The target is thioredoxin from Campylobacterota.

Target sequence: MSDIVIACPHCKSLNKLPKKDEYKKAVCGVCKGNLLENKAISVDSYDEFQKIVNSVTVPVIIDFWAEWCGPCQMFAPIFNKVAGSFPLQAQFIKVNTDKNQQAAMQFGIRSIPTIVALKDGVEIDRAMGALDEFSFSMWVDKIVES

Starting minibinder sequence: NNVRKFRILSNSIKSKKQMKRQKRVFARIIEETKDPEDREIIKEILKELRKKLGEDKHIDELLKLLN

The predicted pose of the binder on its target:
């Protein structure tokens, strides 16, 4: 029997859950928040980035962004909204490239926004530029189903 | 074009789990589609999807938005 590991969308603590087809209830062991209320988490340090990426067992979807980037700001609400449709199925993280330069360097980020999908810590796809909700939702669904 | 987007999204749905995940995107396209002829086409696409997946409460709720 396999388990899943995911960072709590409310407090970022790692949680281990039995793998199921559907979760009726899932509560963070640390903050008691509802794990089914998924949203993006901000990961501003490289150590935190490595901990999450290396521990999480579901696909990781990373939004590389910066405050000066207008298209990034327009994409941010879309990223968070789509995250709400994939509770316990994908980990959505935001990496500010000015605050977490090492993570950006590790993935060769040369333009923003860039969205990177990881499975088991390995990049399996990326999308460059801001996507609309339709396109981004289909892209994430493809990643989750792969 | 909203009808085209709706058809592409519908074709991507292979399971009730995916239908639940994408319900909000379906709903947004319906909300943005004002042309009565386009809304009728979208309704027919949903009925086709329901035949493919079987009964699904999310599809039924989306059909109510088109009434």
């Amino acid at each position: 029997m396999s388990d899943i590991v995911i960072a709590c969308p409310h407090c970022k603590s790692l949680n281990k859950l039995p793998k199921k087809d559907e979760y009726k209830k899932a509560v963070c062991g640390v903050c008691k928040g509802n794990l089914l209320e998924n949203k993006a988490i901000s990961v501003d340090s490289y150590d935190e980035f490595q901990k999450i990426v290396n521990s999480v067992t579901v696909p990781v979807i990373i939004d590389f962004w910066a405050e000066w980037c207008g298209p990034c700001q327009m994409f941010a609400p879309i990223f968070n909204k789509v995250a709400g449709s994939f509770p316990l199925q994908a980990q959505f993280i935001k990496v500010n490239t000015d605050k977490n330069q090492q993570a950006a360097m590790q993935f060769g980020i040369r333009s923003i926004p860039t969205i990177v999908a990881l499975k088991d810590g390995v990049e399996i796809d990326r999308a460059m530029g801001a996507l609309d909700e339709f396109s981004f939702s289909m892209w994430v669904d493809k990643i989750v189903e792969s | 074009n909203n009808v085209r987007k709706f058809r592409i999204l519908s074709n991507s749905i292979k399971s009730k789990k995916q239908m639940k995940r994408q319900k909000r995107v379906f709903a947004r396209i319906i909300e943005e589609t004002k042309d009565p002829e386009d809304r009728e086409i979208i309704k027919e696409i949903l009925k086709e999807l329901r035949k493919k997946l079987g009964e699904d409460k999310h599809i039924d709720e989306l059909l109510k938005l088109l009434n």

Every target–binder structure here is a computed model, and every binding outcome is a prediction rather than a measurement.

## Design 1: Q18S

Q18, in the binder's second helix, hydrogen-bonds to target D141 and rests against D141 and E145. Swapping it for serine is predicted to improve binding greatly, and this design becomes the running best.

S18 keeps the hydrogen bond and the E145 contact. Nearby, binder S15 gains a hydrogen bond to target E145, and binder K17 a salt bridge to target D21. Binder R21 now meets target V144 but loses a backbone hydrogen bond to target S85. The shorter side chain probably lets its neighbors settle against the target.

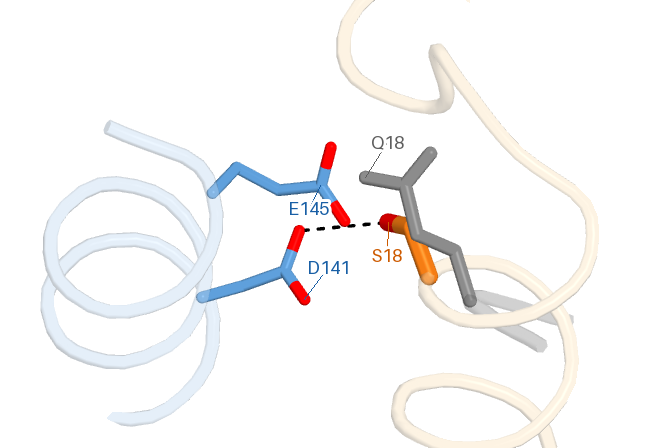
Q18S beside target D141 and E145, with the old side chain gray, the new one orange and target residues blue. Dashes in these pictures mark polar contacts in a single prediction; the text counts only contacts that most of the models share.

## Design 2: Q22I

One turn along the helix, binder Q22 hydrogen-bonds to target S137 and lies against S137 and D141. Isoleucine here is predicted to impair binding, so the swap is dropped.

I22 touches the same residues, but its side chain cannot hydrogen-bond. That loss seems to outweigh new contacts from binder L9 to target F134 and from binder S18 to target E145.

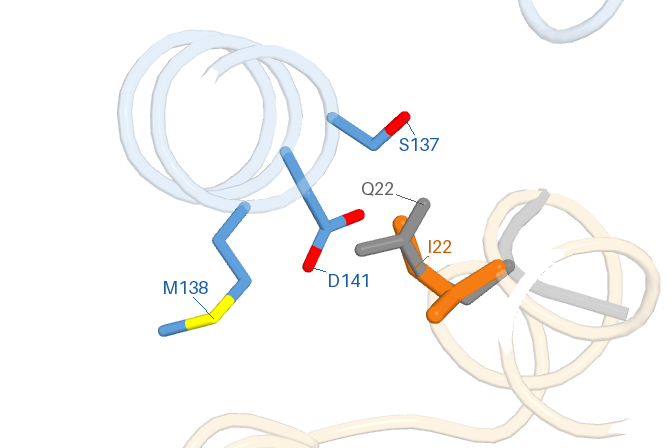
Q22I with target S137, M138 and D141.

## Design 3: R24K

Lysine replaces binder R24, a second-helix residue that hydrogen-bonds to the backbone of target K81. The swap is predicted to impair binding, and arginine stays.

K24 loses that bond and only grazes target S85. The charge is unchanged, so arginine's reach and hydrogen-bonding geometry are probably what matter.

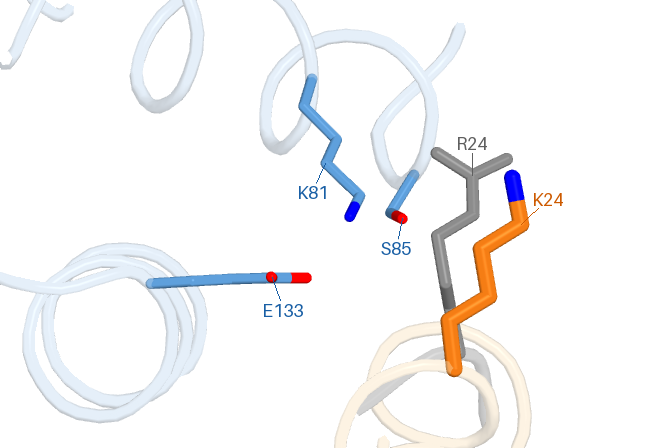
R24K with target K81, S85 and E133.

## Design 4: S18N

Binder S18, which hydrogen-bonds to target D141 and touches E145, becomes asparagine. Predicted binding is severely impaired, and the running best keeps serine.

The complex has no reliable modeled arrangement, so new contacts cannot be read. Asparagine can also hydrogen-bond, which suggests a problem of size or shape.

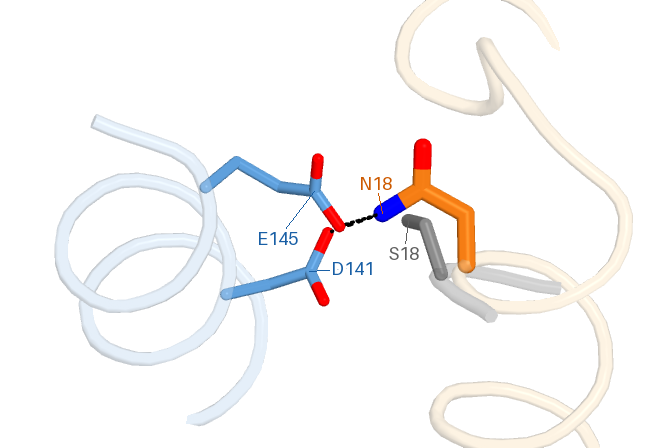
S18N with target D141 and E145.

## Design 5: S18K

This swap puts a positive lysine where binder S18 meets the acidic target residues D141 and E145. It is predicted to impair binding sharply and is discarded.

The binder's placement becomes uncertain. Complementary charge apparently cannot make up for a long side chain here.

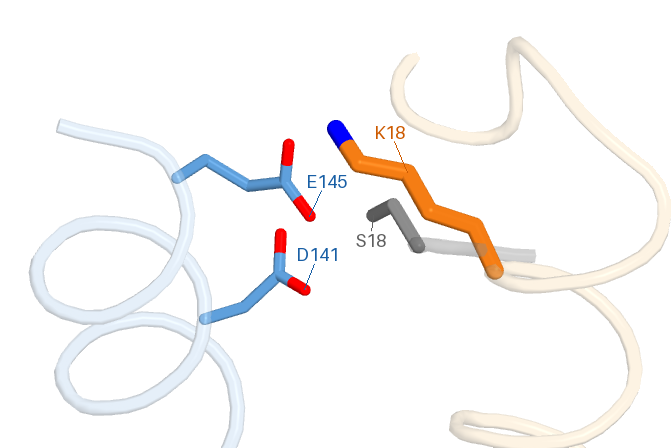
S18K beside target D141 and E145.

## Design 6: K14Y

Binder K14, in the loop between the first two helices, brushes target E145. With tyrosine in its place, binding is predicted to be impaired, and the running best stands.

Y14 makes no lasting target contact. Lysine may supply a loose attraction to this acidic patch that a neutral ring cannot.

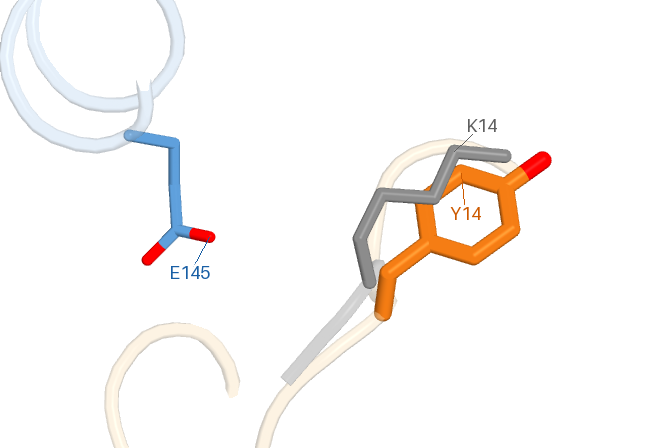
K14Y near target E145.

## Design 7: R4E

R4, in the binder's first helix, has no consistent contact with the target. Reversing its charge with glutamate is predicted to improve binding, so R4E joins Q18S in the running best.

E4 makes no regular contact either, leaving the gain unexplained by the interface. One possibility is that a negative charge near the helix's N-terminus stabilizes the binder.

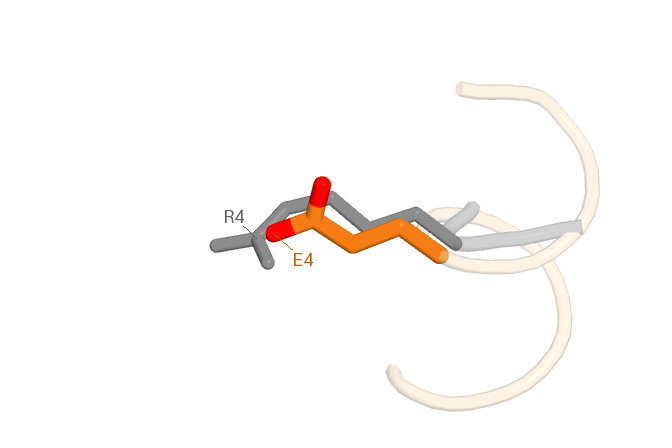
R4E, with no target residue close enough to draw.

## Design 8: S18Q and I41K

Binder S18, hydrogen-bonded to target D141 and touching E145, returns to glutamine, while I41, a third-helix residue outside the interface, becomes lysine. The pair is predicted to impair binding heavily, and neither is kept.

Q18 retains serine's contacts, and K41 does not engage the target. However, binder S15 loses target E145 and binder K17 loses target D21. This largely reverses design 1, pointing to glutamine's bulk, although I41K may contribute.

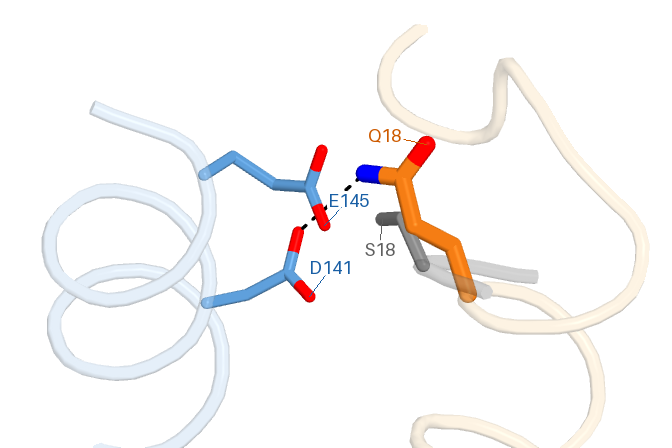
S18Q with target D141 and E145.

## Design 9: I8M and R21Y

Binder I8, in the first helix, sits against target F134 and M138. Binder R21, in the second, touches target F86 and V144, hydrogen-bonds to Q89 and forms salt bridges with D141 and E145. Swapping them for methionine and tyrosine, respectively, is predicted to impair binding greatly, and both are dropped.

No trustworthy pose emerges. Tyrosine cannot form arginine's salt bridges, a plausible cause, but the effects of the swaps cannot be separated.

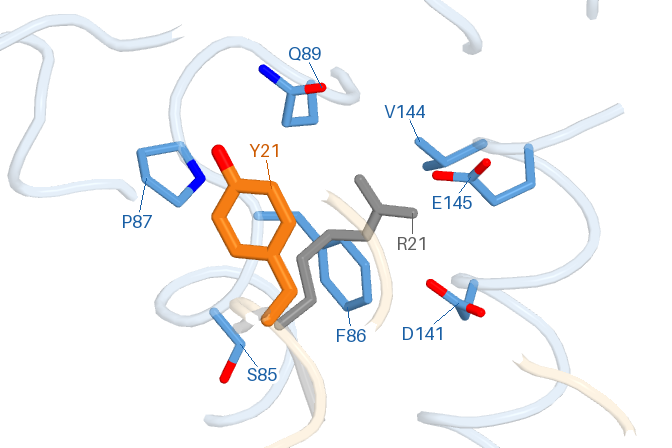
R21Y among target F86, Q89, D141, V144 and E145.

## Design 10: S12W and R24K

Tryptophan replaces binder S12, which lightly touches target M138 and D141 from the first helix. Lysine replaces binder R24, which in the running best hydrogen-bonds to target S85. A large impairment of binding is predicted, so the design is set aside.

The model cannot place the binder with confidence. R24K alone is already unfavorable in design 3, and the bulky tryptophan may add crowding.

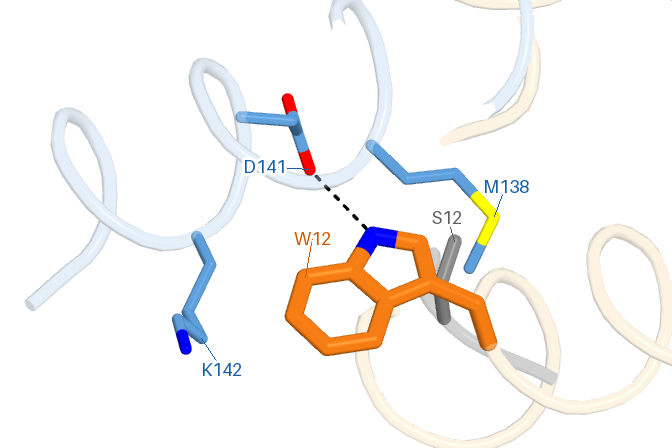
S12W with target M138, D141 and K142.

## Design 11: I8V and Q22H

Binder I8, against target F134 and M138, shortens to valine. Binder Q22, which hydrogen-bonds to the side chain and backbone of target S137 and touches D141, becomes histidine. Together they are predicted to impair binding severely, and the running best is unchanged.

The new contacts are uncertain. Valine may cover less hydrophobic surface, and histidine's ring may miss glutamine's hydrogen bonds, but neither can be singled out.

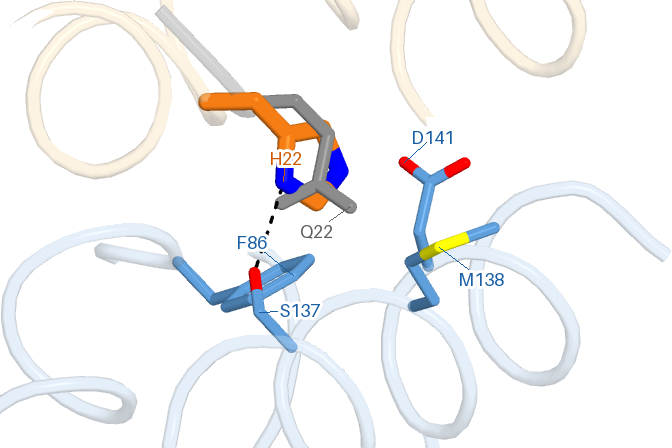
Q22H with target F86, S137, M138 and D141.

## Design 12: R21Y and Q22V

Binder R21, salt-bridged to target D141 and E145, becomes tyrosine, and its neighbor Q22, hydrogen-bonded to target S137, becomes valine. Predicted binding is greatly impaired, and neither swap carries forward.

The modeled complex is too uncertain to interpret. On chemical grounds, the pair probably strips polar bonds from the middle of the interface, and valine is also a poor helix former.

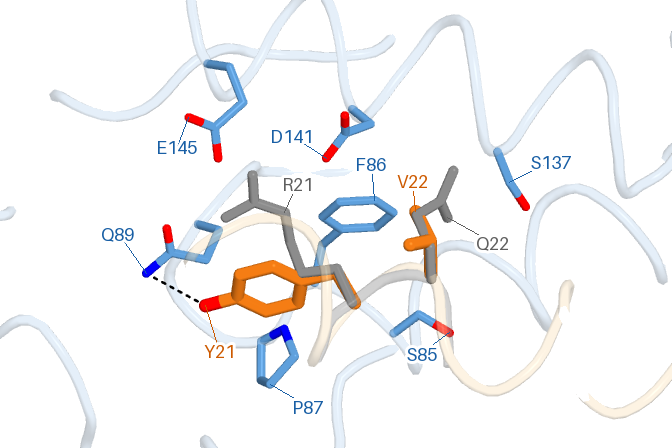
R21Y and Q22V with target F86, Q89, S137, D141 and E145.

## Design 13: K20E and R28M

In the binder's second helix, K20 skims target E22, while R28 forms a salt bridge with target E133 but also lies near the positive target K81. Glutamate at 20 and methionine at 28 are together predicted to improve binding. Both enter the running best alongside R4E and Q18S.

E20 has no stable target contact, and M28 rests against target E133. Binder K17 loses its salt bridge and packing with target D21, and binder Q22 its bond to the backbone of target S137. Relief of repulsion from K81 may outweigh these losses, though neither swap is tested alone.

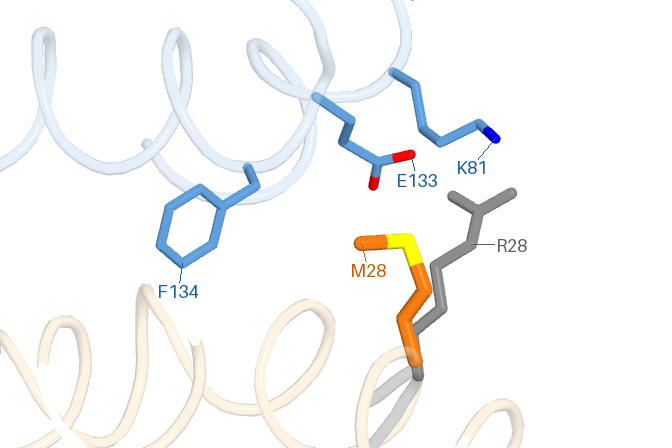
R28M with target K81, E133 and F134.

## Design 14: Q22R

Arginine takes the place of binder Q22, which still hydrogen-bonds to target S137 and leans on D141. This is predicted to impair binding sharply, so glutamine remains.

No dependable pose is found, despite the acidic partner nearby. Taken with the other swaps at 22, this suggests the site needs glutamine's particular size and polar tip.

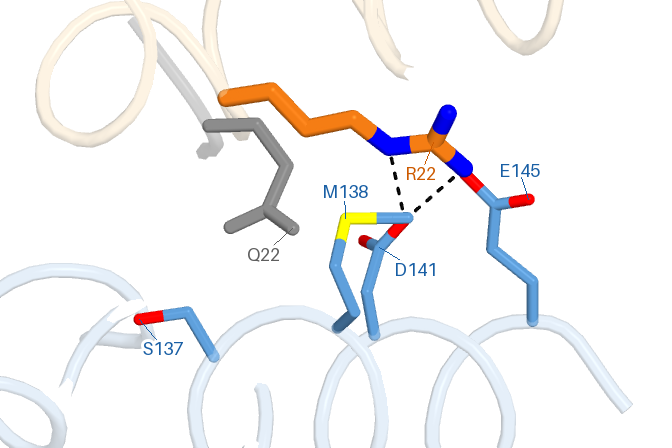
Q22R with target S137, M138, D141 and E145.

## Design 15: S18R

Binder S18, with its hydrogen bond to target D141 and contact with E145, now becomes arginine. The prediction is strongly impaired binding, and the swap is discarded.

R18 does form a salt bridge with D141 and still touches E145. Yet binder I8 and L9 lose target M138, and binder S15 loses its bond to E145. The long side chain probably props the surfaces apart, consistent with every larger residue tried here.

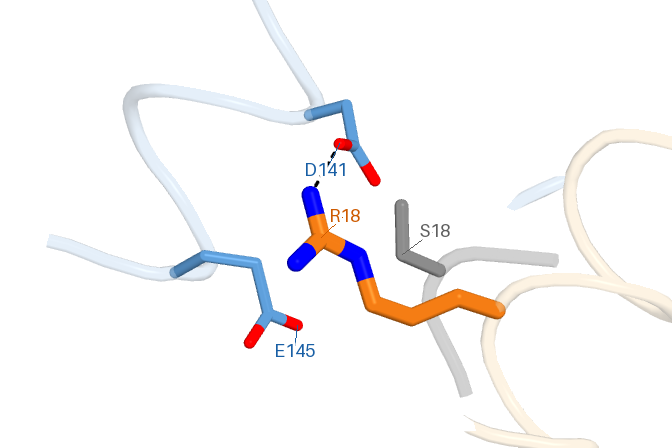
S18R beside target D141 and E145.

## Design 16: N11E

N11, in the binder's first helix, has no persistent target contact. Swapping it for glutamate is predicted to leave binding about the same, and the running best keeps asparagine.

E11 also stays out of the interface, which probably explains the small effect.

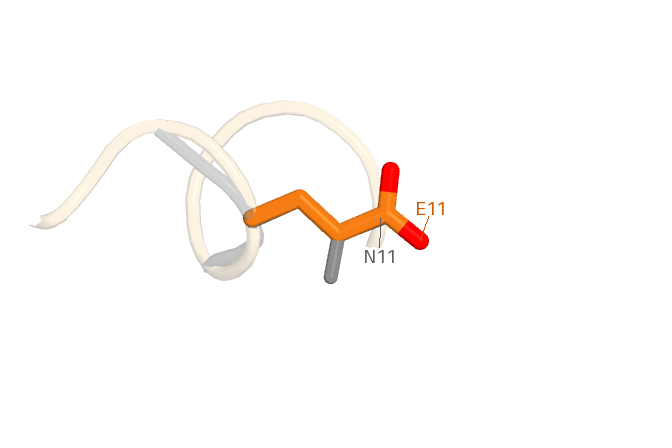
N11E, with no target residue near enough to show.

## Design 17: K5S and R21M

Binder K5, lying against target F134 from the first helix, becomes serine. Binder R21, bonded to target Q89, D141 and E145, becomes methionine. The combination is predicted to impair binding heavily and is dropped.

How the binder sits is unclear. Methionine could mimic arginine's hydrocarbon stem but not its charged tip, and serine may leave F134 less covered. Either could contribute.

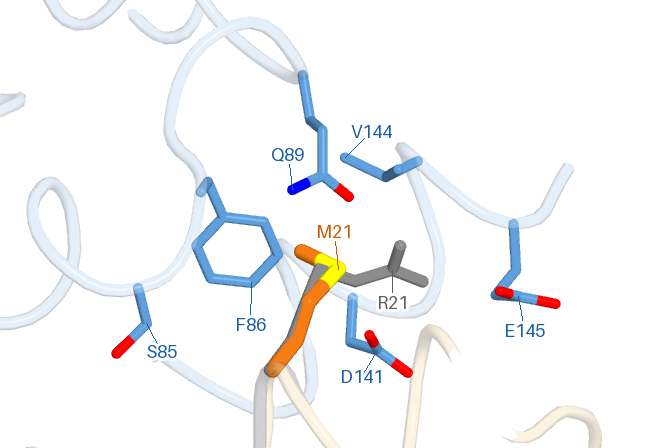
R21M, laid onto the earlier design's pose, with target F86, Q89, D141, V144 and E145.

## Design 18: I8N and R21S

Asparagine replaces binder I8, which contacts target F134 and M138, and serine replaces binder R21, which spans target F86, Q89, D141, V144 and E145. Binding is predicted to be severely impaired, so the running best holds.

N8 only grazes M138. S21 still touches F86 and hydrogen-bonds to Q89 and the backbone of target S85, while binder K17 gains contact with Q89. These contacts apparently cannot replace the lost salt bridges and hydrophobic packing, though each swap's share is unknown.

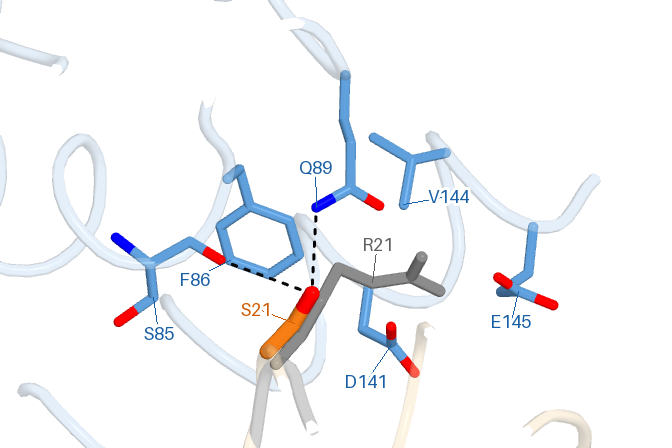
R21S with target S85, F86, Q89, D141, V144 and E145.

## What the predictions favor

Design 13 is the best overall. With R4E, Q18S, K20E and R28M, it is predicted to improve binding greatly over the start, and its interface is modeled with confidence.

Final sequence: NNVEKFRILSNSIKSKKSMERQKRVFAMIIEETKDPEDREIIKEILKELRKKLGEDKHIDELLKLLN

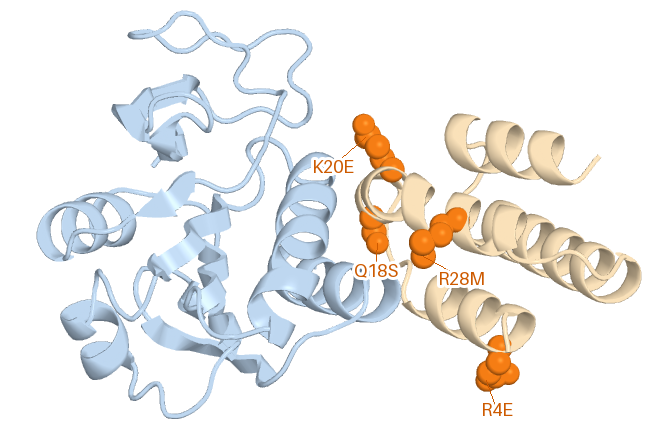
The final complex, with the target pale blue, the binder pale orange and side chains that differ from the start as orange spheres.

The predictions favor a polar core on the binder's second helix: a small serine at 18 bonding to target D141, arginine at 21 bridging D141 and E145, glutamine at 22 bonding to target S137, and arginine at 24 reaching target K81 and S85. The case for R21 rests on its contacts and on paired swaps. Alongside this core, binder K5, I8, V25 and I29 cover target F134 with hydrocarbon, and binder I8 and L9 cover target M138.

At the binder's edges, the models favor keeping K14, placing glutamate at 4, and pairing a neutral methionine at 28 with glutamate at 20. They argue against larger residues at 18, against giving up the polar bonds at 21, 22 and 24, and against adding a long, positive side chain at 18 or 22 simply because the target is acidic there.